Biochemist: The target is a portion of the E3 ubiquitin-protein ligase UHRF1: SNADEDMWDETELGLYKVNEYVDARDTNMGAWFEAQVVRVTRKAPSRDEPCSSTSRPALEEDVIYHVKYDDYPENGVVQMNSRDVRARARTIIKWQDLEVGQVVMLNYNPDNPKERGFWYDAEISRKRETRTARELYANVVLGDDSLNDCRIIFVDEVFKIERP

The starting design is a 74-residue minibinder: MELREAVLASPERRRRFIALMAEEGAAGSIARFRRRYPGEEDSEEVLEELVRFLFMVLGRRIRENPERFRAVLR

Co-folded model of the target and the binder:
């Protein structure tokens, strides 16, 4: 629109800005937590990494977000790769709109599956409705692992994954 | 988080909050957490840690329905 668009502000490195509220994924657990960006930096480029043919903005994949968790400030500031930071979930997918194969964020407790737990990405594996029940199953992503065909209890609390 | 800090500030609020979270679907998680601290389950330090844990588990639900959970502050 004007000359200001041709100049890079060194403070505008990534999609999410300092003070922005986001979801951040703990890589050990694979769970998403509400967080706030406190600093944005760029990691050093690697000349030896192969470049995949998949299309991604090069600037965003080099961004490191420094976040603090809303509910666990005692953990201090944590550095996150850009793939582990995204817009805070805000849109519930209604039961009738859930489809097998859909990737969503939902609540699951691996240690006590009928209780409330943490928020994970999951792929819906089965959906069934009877006269007395709505049954939802999903493959839940737990960091590098997944648990297949988990029964999801909180079927009205399934979030759309926010994409830029 | 104003609610979290307000709950943590008072022993009575911490106990009311824990009781409410048991009703909200975290009773098993509370019981499991408490078994990690035998003989110390009712110490204020352990109850504070339990409140922090429960905010991590239920924080999104709490933020979605703040009026229900602000009642703990009374």
């Amino acid at each position: 629109s004007n000359a200001d668009e041709d100049m890079w502000d060194e403070t505008e490195l990534g999609l999410y800005k300092v003070n922005e509220y986001v979801d951040a994924r703990d890589t050990n657990m694979g769970a998403w937590f509400e967080a706030q960006v406190v600093r944005v930096t760029r990691k050093a480029p690697s000349r030896d990494e192969p470049c995949s043919s998949t299309s991604r903005p090069a600037l965003e994949e080099d961004v490191i977000y420094h976040v603090k968790y809303d509910d666990y400030p005692e953990n201090g500031v944590v550095q996150m790769n850009s793939r582990d930071v995204r817009a805070r979930a805000r849109t519930i997918i209604k039961w009738q709109d859930l489809e097998v194969g859909q990737v969503v964020m939902l609540n699951y407790n691996p240690d006590n599956p009928k209780e409330r737990g943490f928020w994970y990405d999951a792929e819906i594996s089965r959906k069934r409705e009877t006269r007395t029940a709505r049954e939802l199953y999903a493959n839940v992503v737990l960091g590098d692992d997944s648990l297949n065909d988990c029964r999801i209890i909180f079927v009205d609390e399934v979030f759309k994954i926010e994409r830029p | 988080m104003e609610l979290r800090e307000a709950v943590l500030a008072s022993p009575e609020r911490r106990r009311r909050f824990i009781a409410l979270m048991a009703e909200e679907g975290a009773a098993g998680s509370i019981a499991r957490f408490r078994r990690r601290y035998p003989g110390e389950e009712d110490s204020e330090e352990v109850l504070e840690e339990l409140v922090r844990f429960l905010f991590m588990v239920l924080g999104r639900r709490i933020r979605e329905n703040p009026e229900r959970f602000r009642a703990v502050l009374r």

How does it sit?

Structural biologist: Every structure and binding outcome here is predicted from a modelled interface, not measured. The binder's helix 4 supplies most contacts: Arg52, Arg60, Arg61 and Arg63 pair with acidic target residues, while Met56 and Val57 lie against aromatic ones. The stretch from binder Glu24 to Arg32 meets the target loop carrying Glu115 and Arg116, and Arg4 reaches from helix 1 to target Glu74.

Biochemist: With that as the current lead, what does Val57 to Pro do?

Structural biologist: It is predicted to weaken binding. Valine rests against target Gly117 and Phe118, whereas the proline design cannot be placed reliably. Proline lacks a backbone NH, so it probably disrupts helix 4.

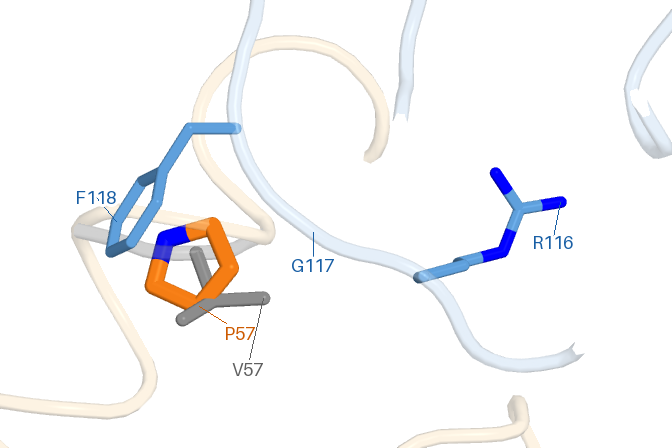
Val57 to Pro overlaid on the earlier pose, with the old side chain gray, the new one orange, and target Arg116, Gly117 and Phe118 blue. Only one of the repeated predictions is pictured each time, with dashes for its possible hydrogen bonds; the text goes by what most predictions agree on, which may be fewer bonds.

Biochemist: What about Gly28 to Asp?

Structural biologist: The calculation disfavors it. This helix 3 glycine just grazes target Asn112 and Glu115. No dependable pose emerges with aspartate, which might crowd the loop or repel that glutamate.

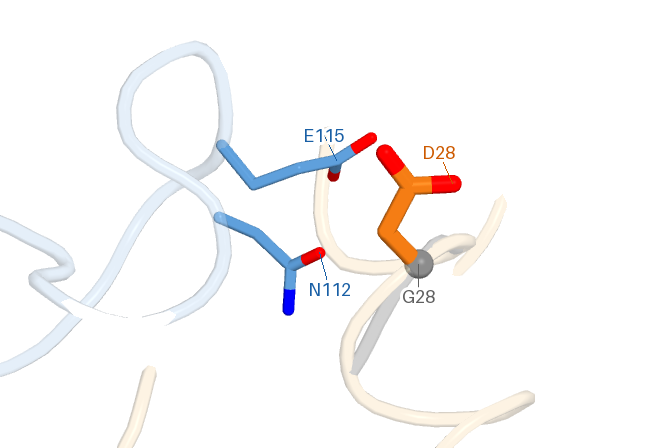
Gly28 to Asp overlaid on the earlier pose, beside target Asn112 and Glu115.

Biochemist: And Glu23 to Ala with Arg63 to Glu?

Structural biologist: The pair is expected to reduce affinity. Binder Glu23 has no consistent partner, but Arg63 forms salt bridges with target Glu34 and Asp71. Reversing that charge is the likelier cause, though the edits come together and the new pose is uncertain.

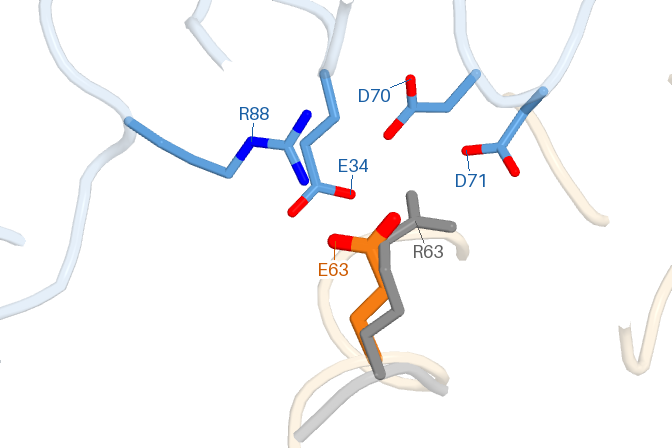
Arg63 to Glu overlaid on the earlier pose, with target Glu34, Asp70, Asp71 and Arg88.

Biochemist: How about Glu24 to Leu with Val57 to Asn?

Structural biologist: That design is less likely to bind, by the model, and its placement is unresolved. Binder Glu24 hydrogen-bonds to target Arg116 through its backbone, which leucine could also do. I suspect the short, polar asparagine is a poor substitute for valine against target Phe118.

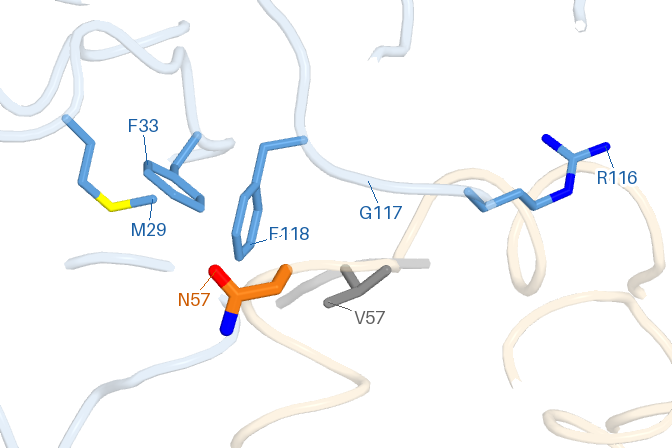
Val57 to Asn overlaid on the earlier pose, near target Phe33, Gly117 and Phe118.

Biochemist: What does Met1 to Leu do?

Structural biologist: It is expected to hurt. The binder's terminal methionine only brushes target Asp70, and the leucine design has no trustworthy pose. The contacts don't explain this result.

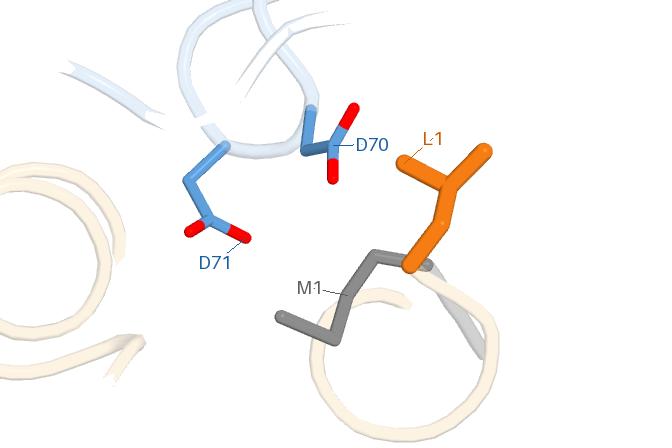
Met1 to Leu, with target Asp70 and Asp71.

Biochemist: And Leu58 to Met?

Structural biologist: This is predicted to strengthen binding, and the design becomes the current lead. Both side chains lean from helix 4 onto target Arg116, where flexible methionine may fit better. Binder Ser29 gains a hydrogen bond to that arginine's backbone, and the Val57 backbone gains one to target Asn107. Binder Ala27 loses its bond to target Glu115, while Arg4 switches its salt bridge from target Glu74 to Asp71.

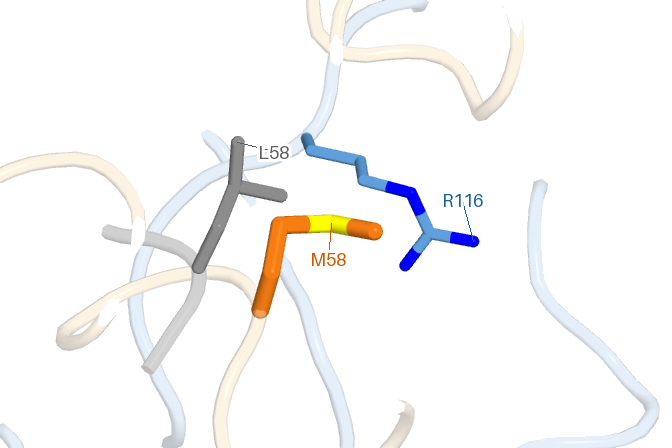
Leu58 to Met, beside target Arg116.

Biochemist: What about Val57 to Arg, Glu64 to Leu and Arg70 to Glu together?

Structural biologist: They are expected to enhance affinity greatly, and all three enter the current lead. Arg57 keeps valine's contact with target Gly117 and Phe118 and adds a hydrogen bond to the backbone of target Arg116. Leu64, like the glutamate before it, touches target Ile92 and Phe159, a nonpolar patch that plausibly prefers leucine. Position 70, in helix 5, has no lasting contact either way. No single edit can take the credit.

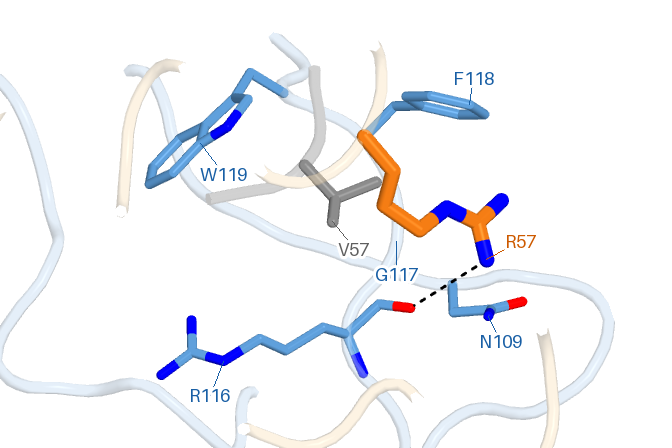
Val57 to Arg, with target Asn109, Arg116, Gly117, Phe118 and Trp119.

Biochemist: What happens with Arg32 to Glu?

Structural biologist: It is strongly disfavored by the calculation. In the current lead, this helix 3 arginine hydrogen-bonds to target Asn112 and pairs with target Glu115. Glutamate does neither, and the binder shifts, losing some helix 4 packing. Repulsion from target Glu115 may contribute.

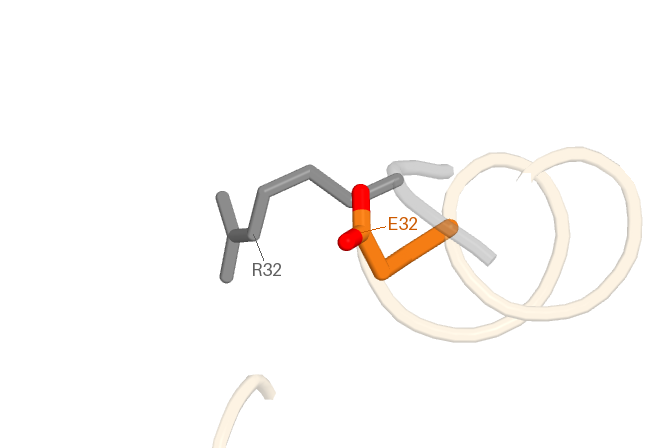
Arg32 to Glu with the old binder overlaid on the new pose, and no target residue near enough to draw.

Biochemist: And Arg4 to Asn, Arg61 to Met and Arg63 to Glu?

Structural biologist: Together they are predicted to weaken binding substantially. Asn4 trades the salt bridge with target Glu74 for hydrogen bonds to target Asp70 and Asp71. Met61 touches target Glu157 without arginine's charge pairing, and Glu63 loses target Glu34 and Asp71. Stripping so much positive charge from an interface with acidic partners probably outweighs a new bridge between binder Glu24 and target Arg116.

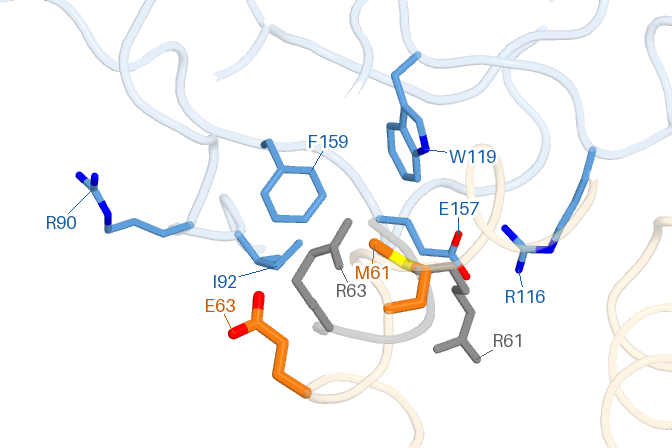
Arg63 to Glu and Arg61 to Met, with the old binder overlaid on the new pose, near target Arg116, Trp119, Glu157 and Phe159.

Biochemist: How do Arg4 to Lys, Gly28 to Ala and Arg52 to Gln fare?

Structural biologist: By the model, that design is much less likely to bind. Ala28 makes fuller contact with target Glu115 than glycine does, but neither Lys4 nor Gln52 holds on to the target. Both arginines pair with target Glu74, so losing those bridges is a plausible cause.

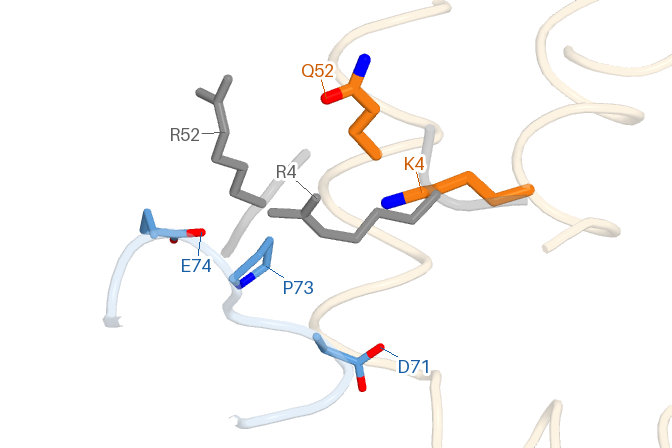
Arg4 to Lys and Arg52 to Gln, with target Asp71, Pro73 and Glu74.

Biochemist: What about Ser29 to Asp with Arg57 to Tyr?

Structural biologist: They are expected to hurt considerably. Asp29 turns serine's light contact into a salt bridge with target Arg116. Tyr57 still lies along target Gly117 and Phe118, but lacks arginine's hydrogen bond to the loop backbone. Binder Glu24 and Arg32 also lose hydrogen bonds to that loop, suggesting that the new charge pair cannot replace the network.

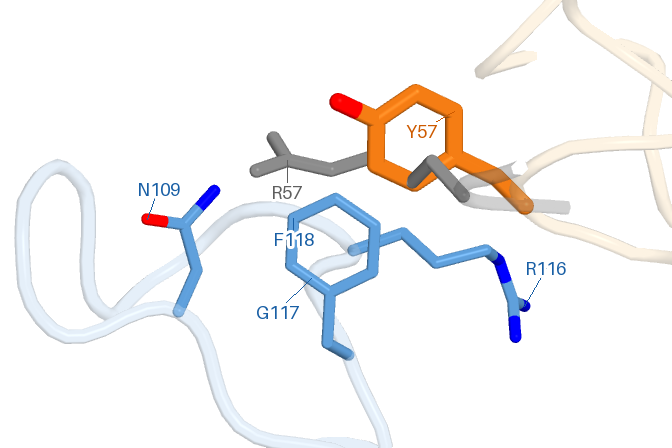
Arg57 to Tyr, with target Asn109, Arg116, Gly117 and Phe118.

Biochemist: And Phe53 to Tyr?

Structural biologist: Predicted binding is essentially unchanged, so the current lead keeps phenylalanine. Although on helix 4, neither ring consistently engages the target here, which may be why the hydroxyl matters little.

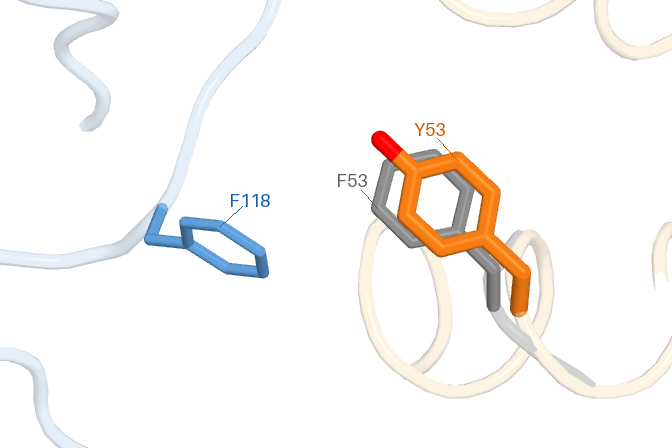
Phe53 to Tyr, with target Phe118.

Biochemist: What comes of Ser29 to Thr, Met58 to Arg and Arg61 to Tyr?

Structural biologist: The calculation heavily disfavors them and leaves the pose uncertain. Binder Ser29 only skims the target loop, but Met58 rests on target Arg116, where another arginine could be repelled. Tyrosine at 61 would add a bulky ring and give up the bridge to target Glu157. Their effects cannot be separated.

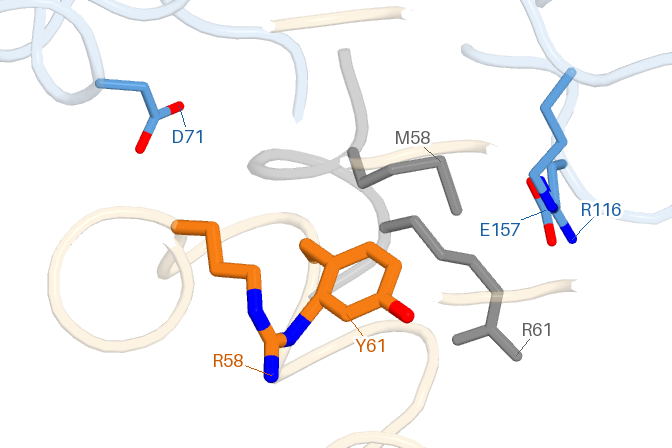
Arg61 to Tyr and Met58 to Arg overlaid on the earlier pose, with target Asp71, Arg116 and Glu157.

Biochemist: How about Arg52 to Lys with Arg61 to Gln?

Structural biologist: The pair is expected to enhance affinity, and both edits join the current lead. Lys52 preserves the bridge to target Glu74. Gln61 gives up the one to target Glu157 but nestles against target Arg116 and Trp119, perhaps relieving repulsion between arginines. Relief alone seems insufficient, since the designs with methionine or tyrosine there are disfavored, albeit alongside other edits. Meanwhile, target Glu115 gains a hydrogen bond from the binder's Gly28 backbone and loses its bridge to binder Arg32.

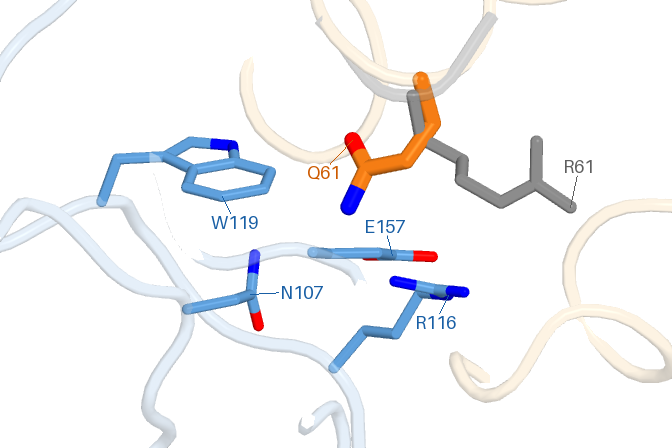
Arg61 to Gln, with target Asn107, Arg116, Trp119 and Glu157.

Biochemist: What does Arg60 to His do?

Structural biologist: It is predicted to weaken binding sharply. Arg60 pairs with target Asp23 and Glu34, hydrogen-bonds to the backbone of target Trp32, and lies against target Met105, Trp119 and Phe159. The histidine design has no reliable placement. Shorter and mostly neutral, histidine probably cannot span that nonpolar surface and satisfy the acids.

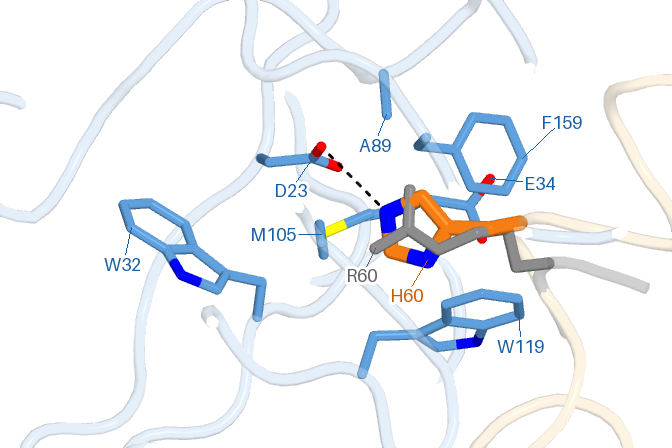
Arg60 to His, among target Asp23, Trp32, Glu34, Met105, Trp119 and Phe159.

Biochemist: And Ala26 to Asn?

Structural biologist: The edit is favored by the calculation and goes into the current lead. This helix 3 alanine scarcely reaches target Glu115, whereas asparagine settles against target Arg116, as binder Arg57 now does too. Closer packing around that target arginine may explain the gain.

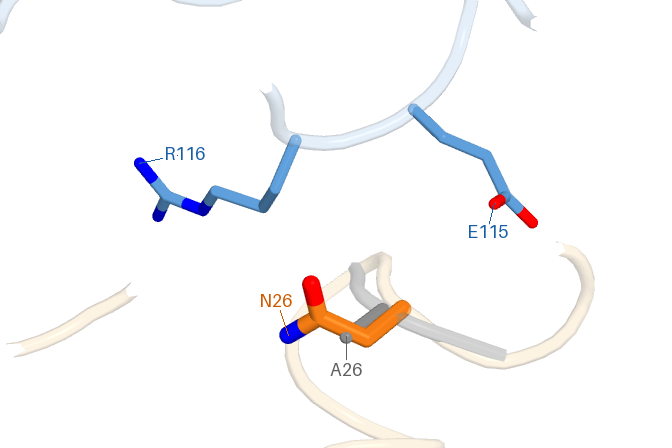
Ala26 to Asn, with target Glu115 and Arg116.

Biochemist: Which design is best overall?

Structural biologist: The one carrying Ala26 to Asn, Arg52 to Lys, Val57 to Arg, Leu58 to Met, Arg61 to Gln, Glu64 to Leu and Arg70 to Glu. By the model, it is far more likely to bind than the starting design, and its interface is confidently predicted.

Its sequence is: MELREAVLASPERRRRFIALMAEEGNAGSIARFRRRYPGEEDSEEVLEELVKFLFMRMGRQIRLNPERFEAVLR

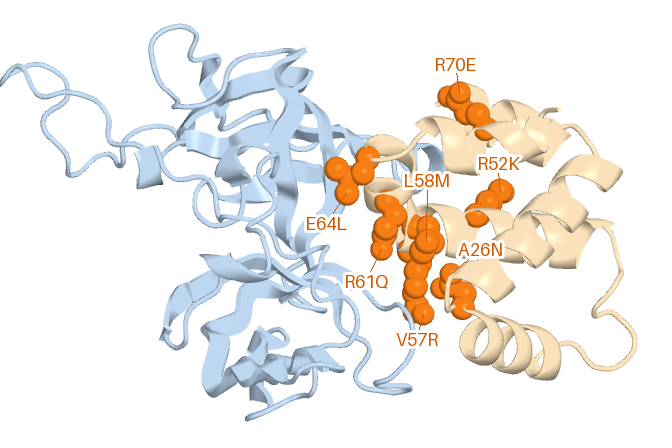
The whole final complex, with the target pale blue, the binder pale orange, and side chains that differ from the start as orange spheres.

Biochemist: So what does this target want from a binder?

Structural biologist: The predictions favor long, positive side chains facing its acids. The clearest case is binder Arg60, reaching target Asp23 and Glu34. Binder Arg63 pairs with target Glu34 and Asp71, while Arg4 and a lysine or arginine at 52 share target Glu74.

Around target Arg116, they favor close packing and backbone hydrogen bonds, supplied by binder Asn26, Arg57, Met58 and a neutral Gln61, along with the backbone of Glu24 and Gly25. Nonpolar Met56 and Leu64 cover target Tyr72 and Phe159, respectively. The preferences at binder positions 4, 52, 61, 63 and 64, and for arginine at 57, rest on combined edits, and Met56 on contacts alone.

The predictions argue against proline at binder position 57, histidine at 60, and acidic side chains at 28, 32 and probably 63, where the target is already negative. They also favor keeping Met1 over leucine and, less certainly, keeping positive charge away from position 58.